Interface swaps in a nanobody against a plasmid stabilization system protein

The target is a plasmid stabilization system protein from Cyanobacteriota.

Target sequence: MNYRLIIKDRATQDLRLLANYILVNGNSDVAVKFLNAAEMTFVQLQKTPGMGKVTQLVVSSLGKIRQWRIKDFQDYLIFYRIEDTTVEILRVFHGARDIADVLSELDEEL

Starting nanobody, numbered sequentially along the chain: QVQLVESGGGSVQPGGSLRLSCVVSGYLSSFRRIGWFRQVPGKGLEWVSGITLFFEFEYYADSVKGRFTISQDNAKNTVYLQMNSLKPEDTAMYYCAATKNPYGDEPDYDYWGKGTQVTVSS

A model of the two together, with the target as the first chain:
Amino acid sequence: MNYRLIIKDRATQDLRLLANYILVNGNSDVAVKFLNAAEMTFVQLQKTPGMGKVTQLVVSSLGKIRQWRIKDFQDYLIFYRIEDTTVEILRVFHGARDIADVLSELDEEL
Amino acid sequence: QVQLVESGGGSVQPGGSLRLSCVVSGYLSSFRRIGWFRQVPGKGLEWVSGITLFFEFEYYADSVKGRFTISQDNAKNTVYLQMNSLKPEDTAMYYCAATKNPYGDEPDYDYWGKGTQVTVSS
């Protein structure tokens, strides 16, 4: 099955803000490695989208939301869903966030 | 065969501006990152600025922050370096470089232009 990859604007913004935080509190090499790792992880999810953990019950208009860690940056979680043959990257958060808060934010955005 | 061609160098007085271009003979979107480097004769290469092409995340060396701006125009397969408030110490040969490597602990730039000279003097 060939899946189409869509990265939502909010996910791109999340990544830019996270990379800027890493840059300000660390260095540009780590920030760029973080963005590269996110891209590689998106490609992996596109190939095998079912590998991500189902985050929570289907209790909103969002359907099943899956989560997967960014390669080599295990503190960061990708939130995505599968729509037909499309993998939609919805958000990227630091893993310390409360899952209930994450789901509430996603529901408000959709 | 992919080639990178820099242009826009020249001579300016301190405080002046120049805009460098890096034109990619293939598709710009085939690369993950573009960087600008500079070299003063007899010195090593110095990284100046970079951009991650998919995310359009711009980053800069401390010595040029606030004065230089990197940008991309995918339709023209071109990356720009707008250089403002130029100082004599910005005098160097400027190179653009690109990498397709999406993975690794350190960025490797595999594709290099031949450079364009920037001279800042009164």

Every structure and every effect on binding here comes from computational prediction, with nothing measured.

The first candidate makes two swaps in the starting nanobody, R33V in CDR1 and Y59K in CDR2, and comes out behind in the prediction. The start therefore stays as the reference, meaning the best design so far, on which each candidate is built. There, binder R33 rests against target V32, and binder Y59 covers target S28 and V32. Shortening one side chain and replacing the other's ring with a flexible charge may uncover this helical patch, but the variant cannot be placed reliably, so its contacts are unknown.

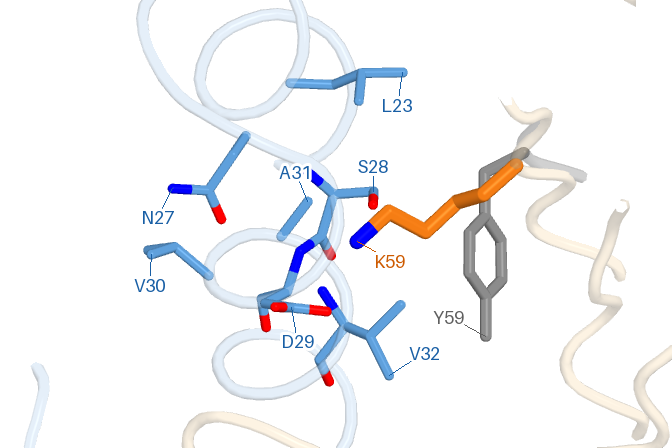
Y59K laid onto the reference pose near target S28 and V32, with the old side chain gray, the new one orange and target residues blue. In every panel, a dashed line is a polar contact in that particular model; the description keeps to bonds found in a majority of the models.

Y59F with E106P is predicted to bind worse. Phenylalanine keeps the ring that lies over target S28 and V32 but lacks the hydroxyl. Binder E106, in CDR3, has no lasting target contact, though proline could constrain its loop. With no trustworthy pose for the pair, either swap could be responsible.

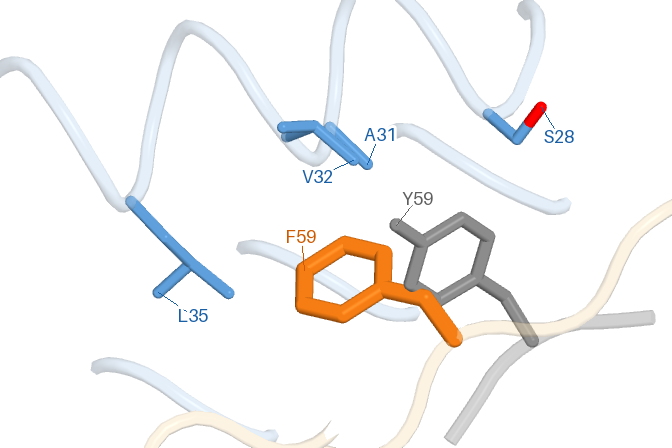
Y59F beside target S28, A31, V32 and L35.

Pairing E56R with Y59R in CDR2 is computed to be unfavorable. Binder E56 has no steady partner in the reference, while Y59 again gives up its aromatic contact with target S28 and V32. The loop also becomes considerably more positive, which may matter, but where the arginines end up is uncertain.

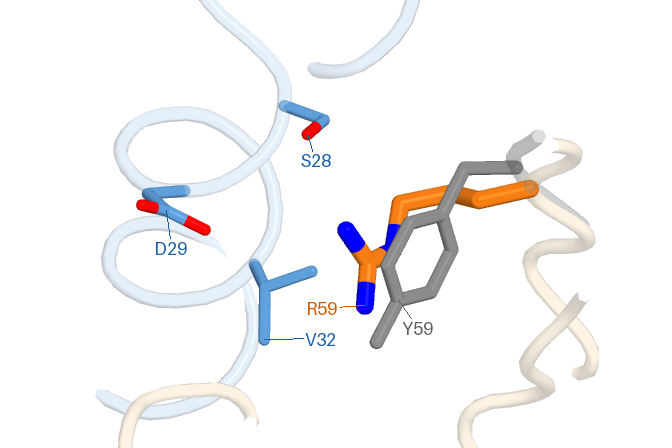
Y59R near target S28, D29 and V32.

F55L plus Y59D is predicted to diminish binding. Binder F55, in CDR2, nestles against target L15, L35 and E39 and makes a backbone hydrogen bond to R16. Leucine is hydrophobic but has no flat ring, and aspartate at 59 would bring a charge toward nonpolar target V32. Both are plausible costs, although the modelled complex is too uncertain to confirm either.

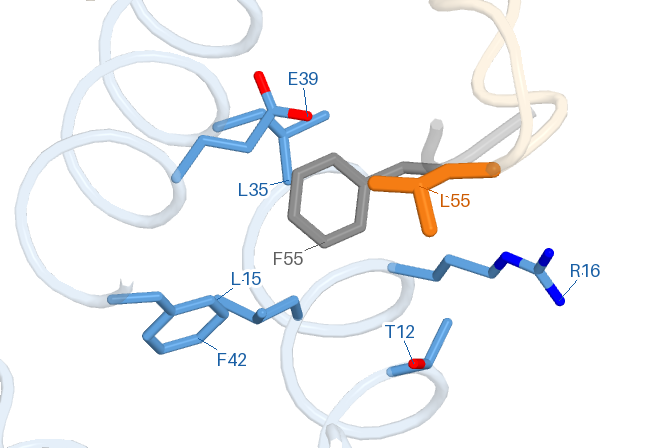
F55L laid onto the reference pose among target L15, R16, L35 and E39.

The candidate carrying F55S and G104S falls behind the reference in the prediction. Serine is small and polar, so it probably cannot cover target L15 and L35 as phenylalanine does. Binder G104 in CDR3 makes no regular contact, but losing glycine could restrict the loop. No dependable binding mode emerges, and the two effects remain entangled.

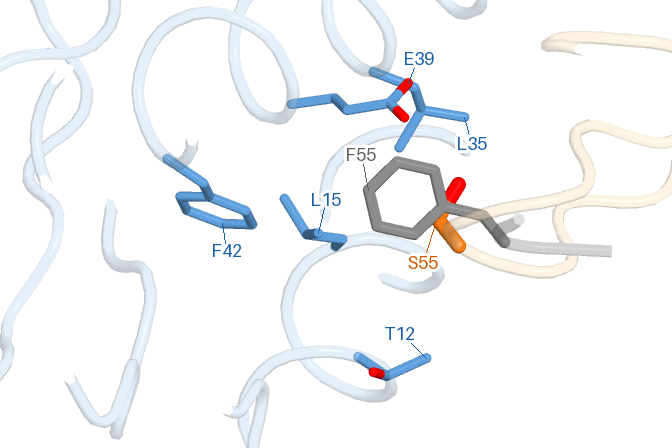
F55S with target T12, L15, L35, E39 and F42.

With F54Y and F57M together, the nanobody is predicted to bind worse. In the reference CDR2, F54 touches target I7 on a strand, while F57 sits among the helical target residues A19, N20, L23, A31 and L35. Small alanines next to leucines can make a good seat for a ring, which flexible methionine may fill less well. The variant's placement is unresolved, however, and the new hydroxyl at 54 could also contribute.

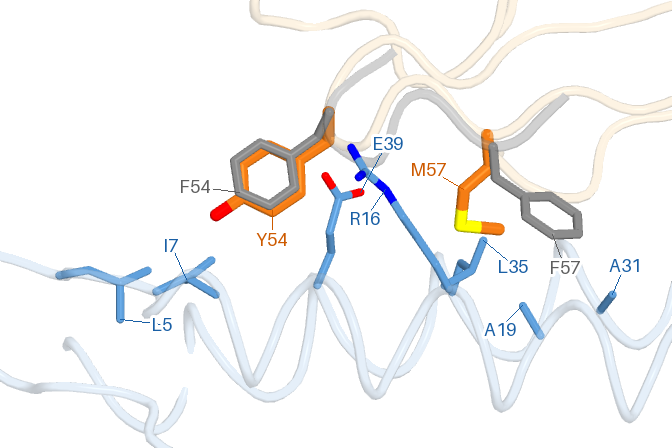
F57M and F54Y laid onto the reference pose near target I7, A19, A31 and L35.

R32V, alone in CDR1, is computed to be unfavorable. Binder R32 lies against target E39 and forms a salt bridge with it, which short, neutral valine cannot do. Losing that charge pair is the likely explanation, though there is no reliable view of the valine's contacts.

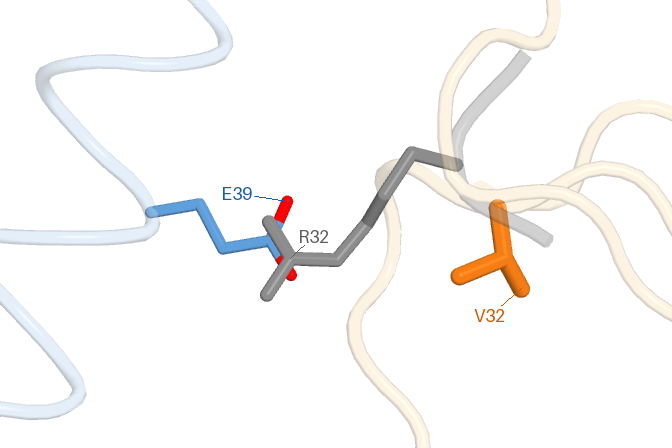
R32V next to target E39.

Combining R32K with F57Q comes out behind in the prediction. Lysine retains the positive charge that pairs with target E39, whereas glutamine brings a polar amide to the mostly nonpolar site around target A19, L23, A31 and L35. Chemistry points more toward F57Q, but this paired change, with no settled pose, cannot establish that.

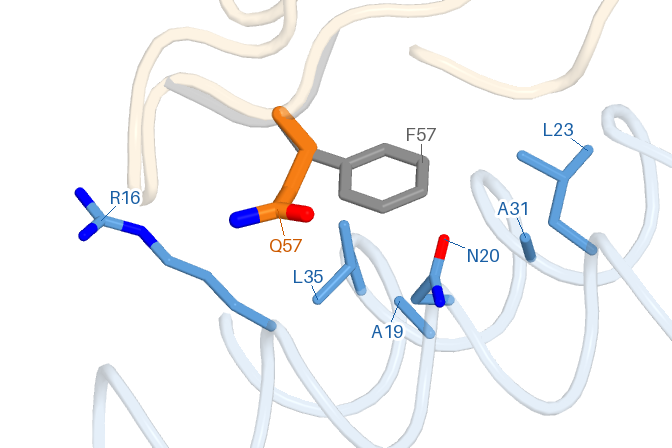
F57Q laid onto the reference pose by target A19, N20, L23, A31 and L35.

R33I with F57I is predicted to diminish binding, so the start remains the reference. The original residues meet target V32 and the patch around A19 and L35, respectively. Isoleucine is hydrophobic but branches close to the backbone, so it may lack the reach or shape these sites need. The variant's own contacts cannot be read with confidence.

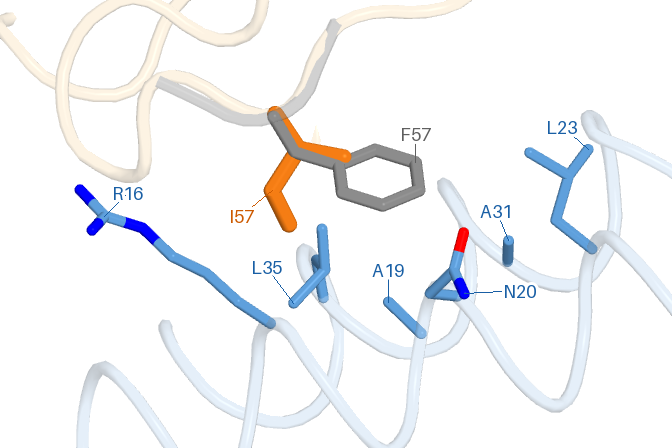
F57I laid onto the reference pose, facing target A19, L23, A31 and L35.

T52Y with F54R, both in CDR2, comes out far ahead in the prediction and becomes the reference. Binder T52 only grazes target L35, whereas Y52 lies against L35, N36 and E39 and hydrogen bonds to the latter two. R54 keeps the contact with target I7 that F54 had, and binder F55 loses its backbone hydrogen bond to R16. Tyrosine appears to fill underused space with both a ring and a polar tip, but the gain belongs to the pair, and both swaps carry forward.

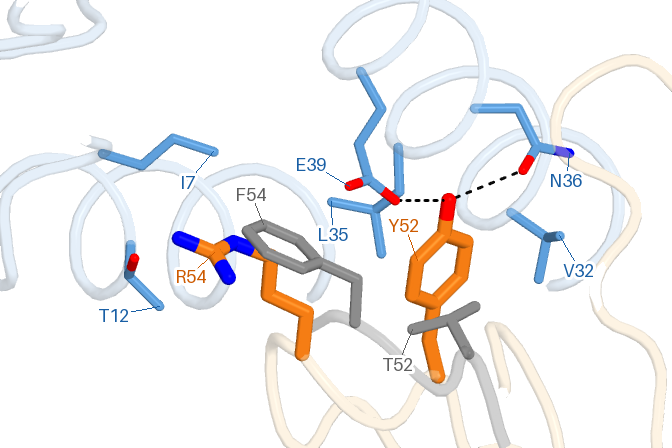
T52Y and F54R with target I7, L35, N36 and E39.

E106A leaves predicted binding about the same and is not kept. Neither glutamate nor alanine at this CDR3 position holds a target contact, which suggests that its charge matters little to the interface.

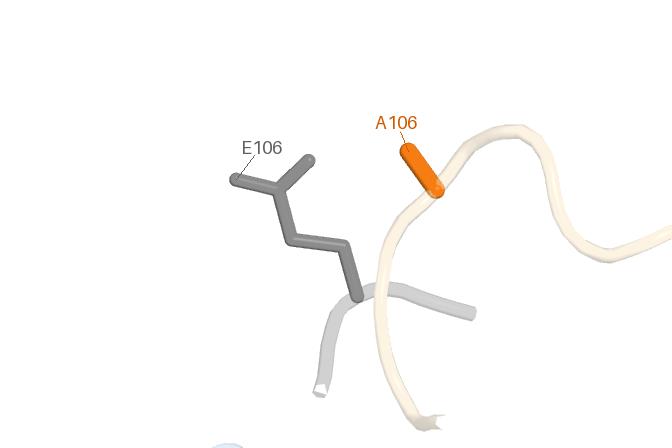
E106A, with the earlier binder laid onto the new pose and no target residue near enough to draw.

R32D is predicted to bind far worse. The salt bridge to target E39 gives way to two negative groups close together, and neighboring binder R33 loses its contact with target V32. Replacing attraction with repulsion is the natural reading, and it agrees with the earlier loss on removing the charge with valine.

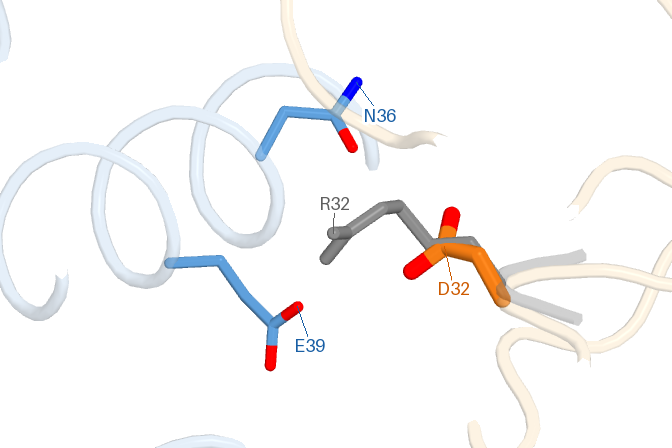
R32D near target N36 and E39.

Y52N is computed to be strongly unfavorable. Asparagine still hydrogen bonds to target E39, but gives up the bond to N36 and the ring's close fit against L35, N36 and E39. Elsewhere, binder R33 loses target V32 and binder Y59 loses S28. A polar group alone seems insufficient here, and this single swap supports an important role for tyrosine in the T52Y and F54R pair.

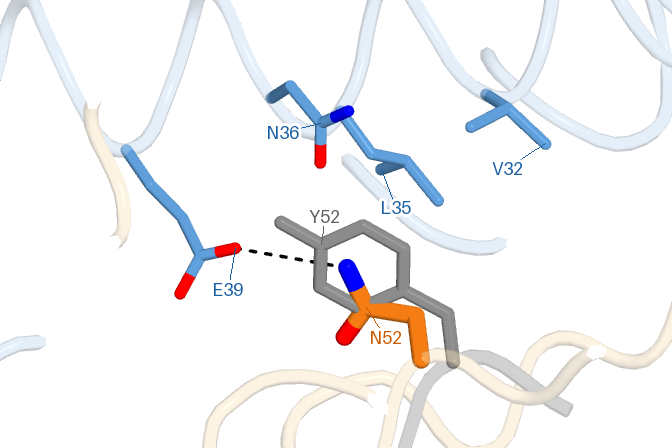
Y52N alongside target V32, L35, N36 and E39.

F55M lands far behind in the prediction. Methionine touches the same target residues as phenylalanine, T12, L15, L35 and E39, so its own contacts do not explain the drop. The losses are nearby: binder Y52 no longer rests against or hydrogen bonds to target E39, and binder R33 leaves V32. A rigid ring at 55 may help hold the surrounding interface in position.

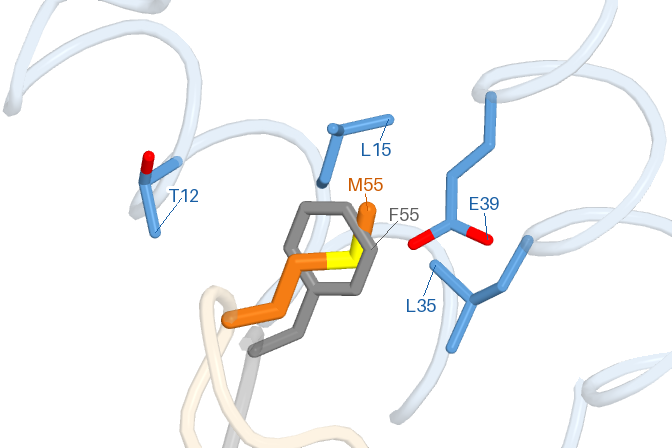
F55M among target T12, L15, L35 and E39.

F55Y is predicted to boost binding and is carried into the reference. Tyrosine preserves the contacts with target T12, L15, L35 and E39, adds one with R16, and hydrogen bonds to E39. Binder Y52 loses its own hydrogen bond to E39, so the glutamate effectively changes partners. The benefit may come from keeping the aromatic shape while extending its reach with a well-placed hydroxyl.

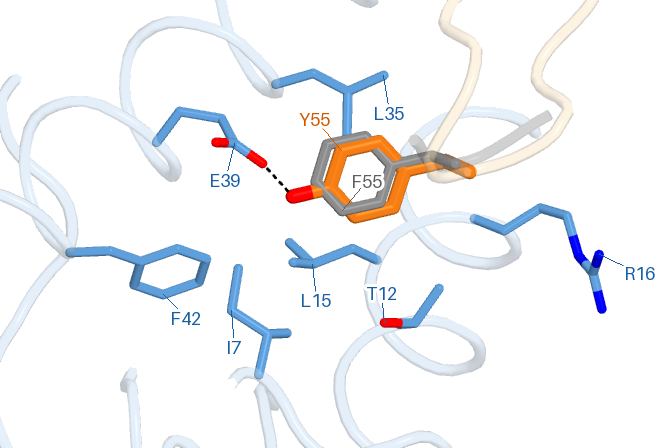
F55Y surrounded by target T12, L15, R16, L35 and E39.

R32K on its own comes out about level in the prediction, and the reference keeps arginine. Lysine maintains the salt bridge to target E39 and also lies against it, while binder P102 gains a contact with the same residue. These additions bring no clear benefit, suggesting that positive charge is the main requirement at 32. This also makes F57Q the likelier cost in the earlier pair, although that was on a different background.

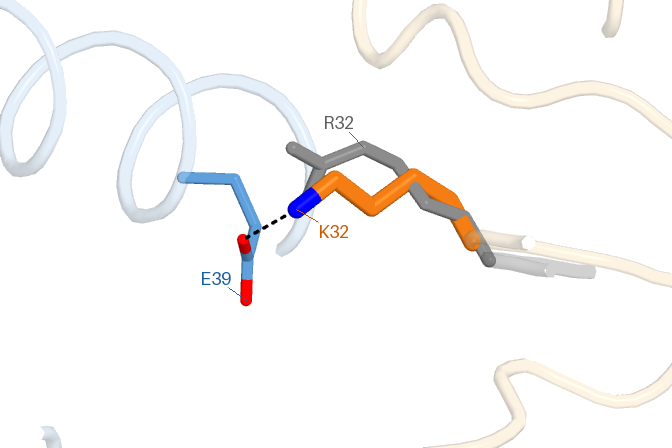
R32K beside target E39.

The best design overall carries T52Y, F54R and F55Y, and is predicted to bind far better than the start, with a confidently modelled interface.

Its sequence: QVQLVESGGGSVQPGGSLRLSCVVSGYLSSFRRIGWFRQVPGKGLEWVSGIYLRYEFEYYADSVKGRFTISQDNAKNTVYLQMNSLKPEDTAMYYCAATKNPYGDEPDYDYWGKGTQVTVSS

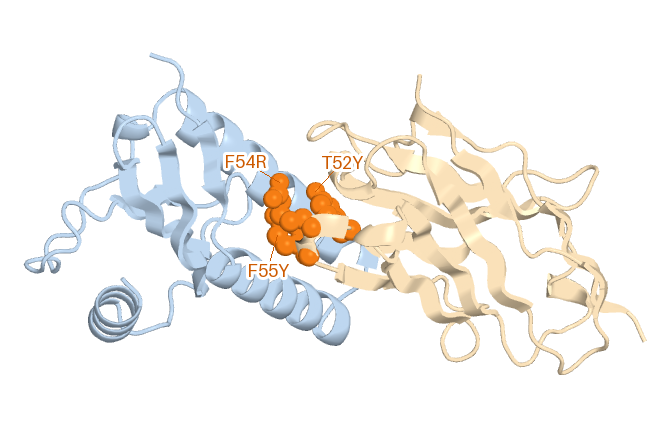
The whole final complex, with the target pale blue, the binder pale orange and the side chains from T52Y, F54R and F55Y as orange spheres.

Against this target, the predictions favor an aromatic CDR2 laid across the helices. Binder position 52 does best with tyrosine, covering target L35 and hydrogen bonding to N36. Position 55 also favors tyrosine, with its ring against target L15 and L35 and a hydrogen bond to E39. F57, on the target patch around A19, L23 and A31, and Y59, over target S28 and V32, look worth keeping, though their replacements were only tried alongside other swaps.

Around those rings, the predictions favor complementary charge. Binder position 32 wants arginine or lysine facing target E39. In the best design, binder R54 also forms a salt bridge with E39 while touching I7, and binder E56 pairs with target R16, though neither was tested alone. Binder R33 on target V32 and binder Y103 on target M40 complete the interface, while position 106 tolerates alanine. The changes to avoid, as computed, are a neutral or especially a negative side chain at 32, a small one at 52, and trading away the ring at 55, even for another hydrophobic residue.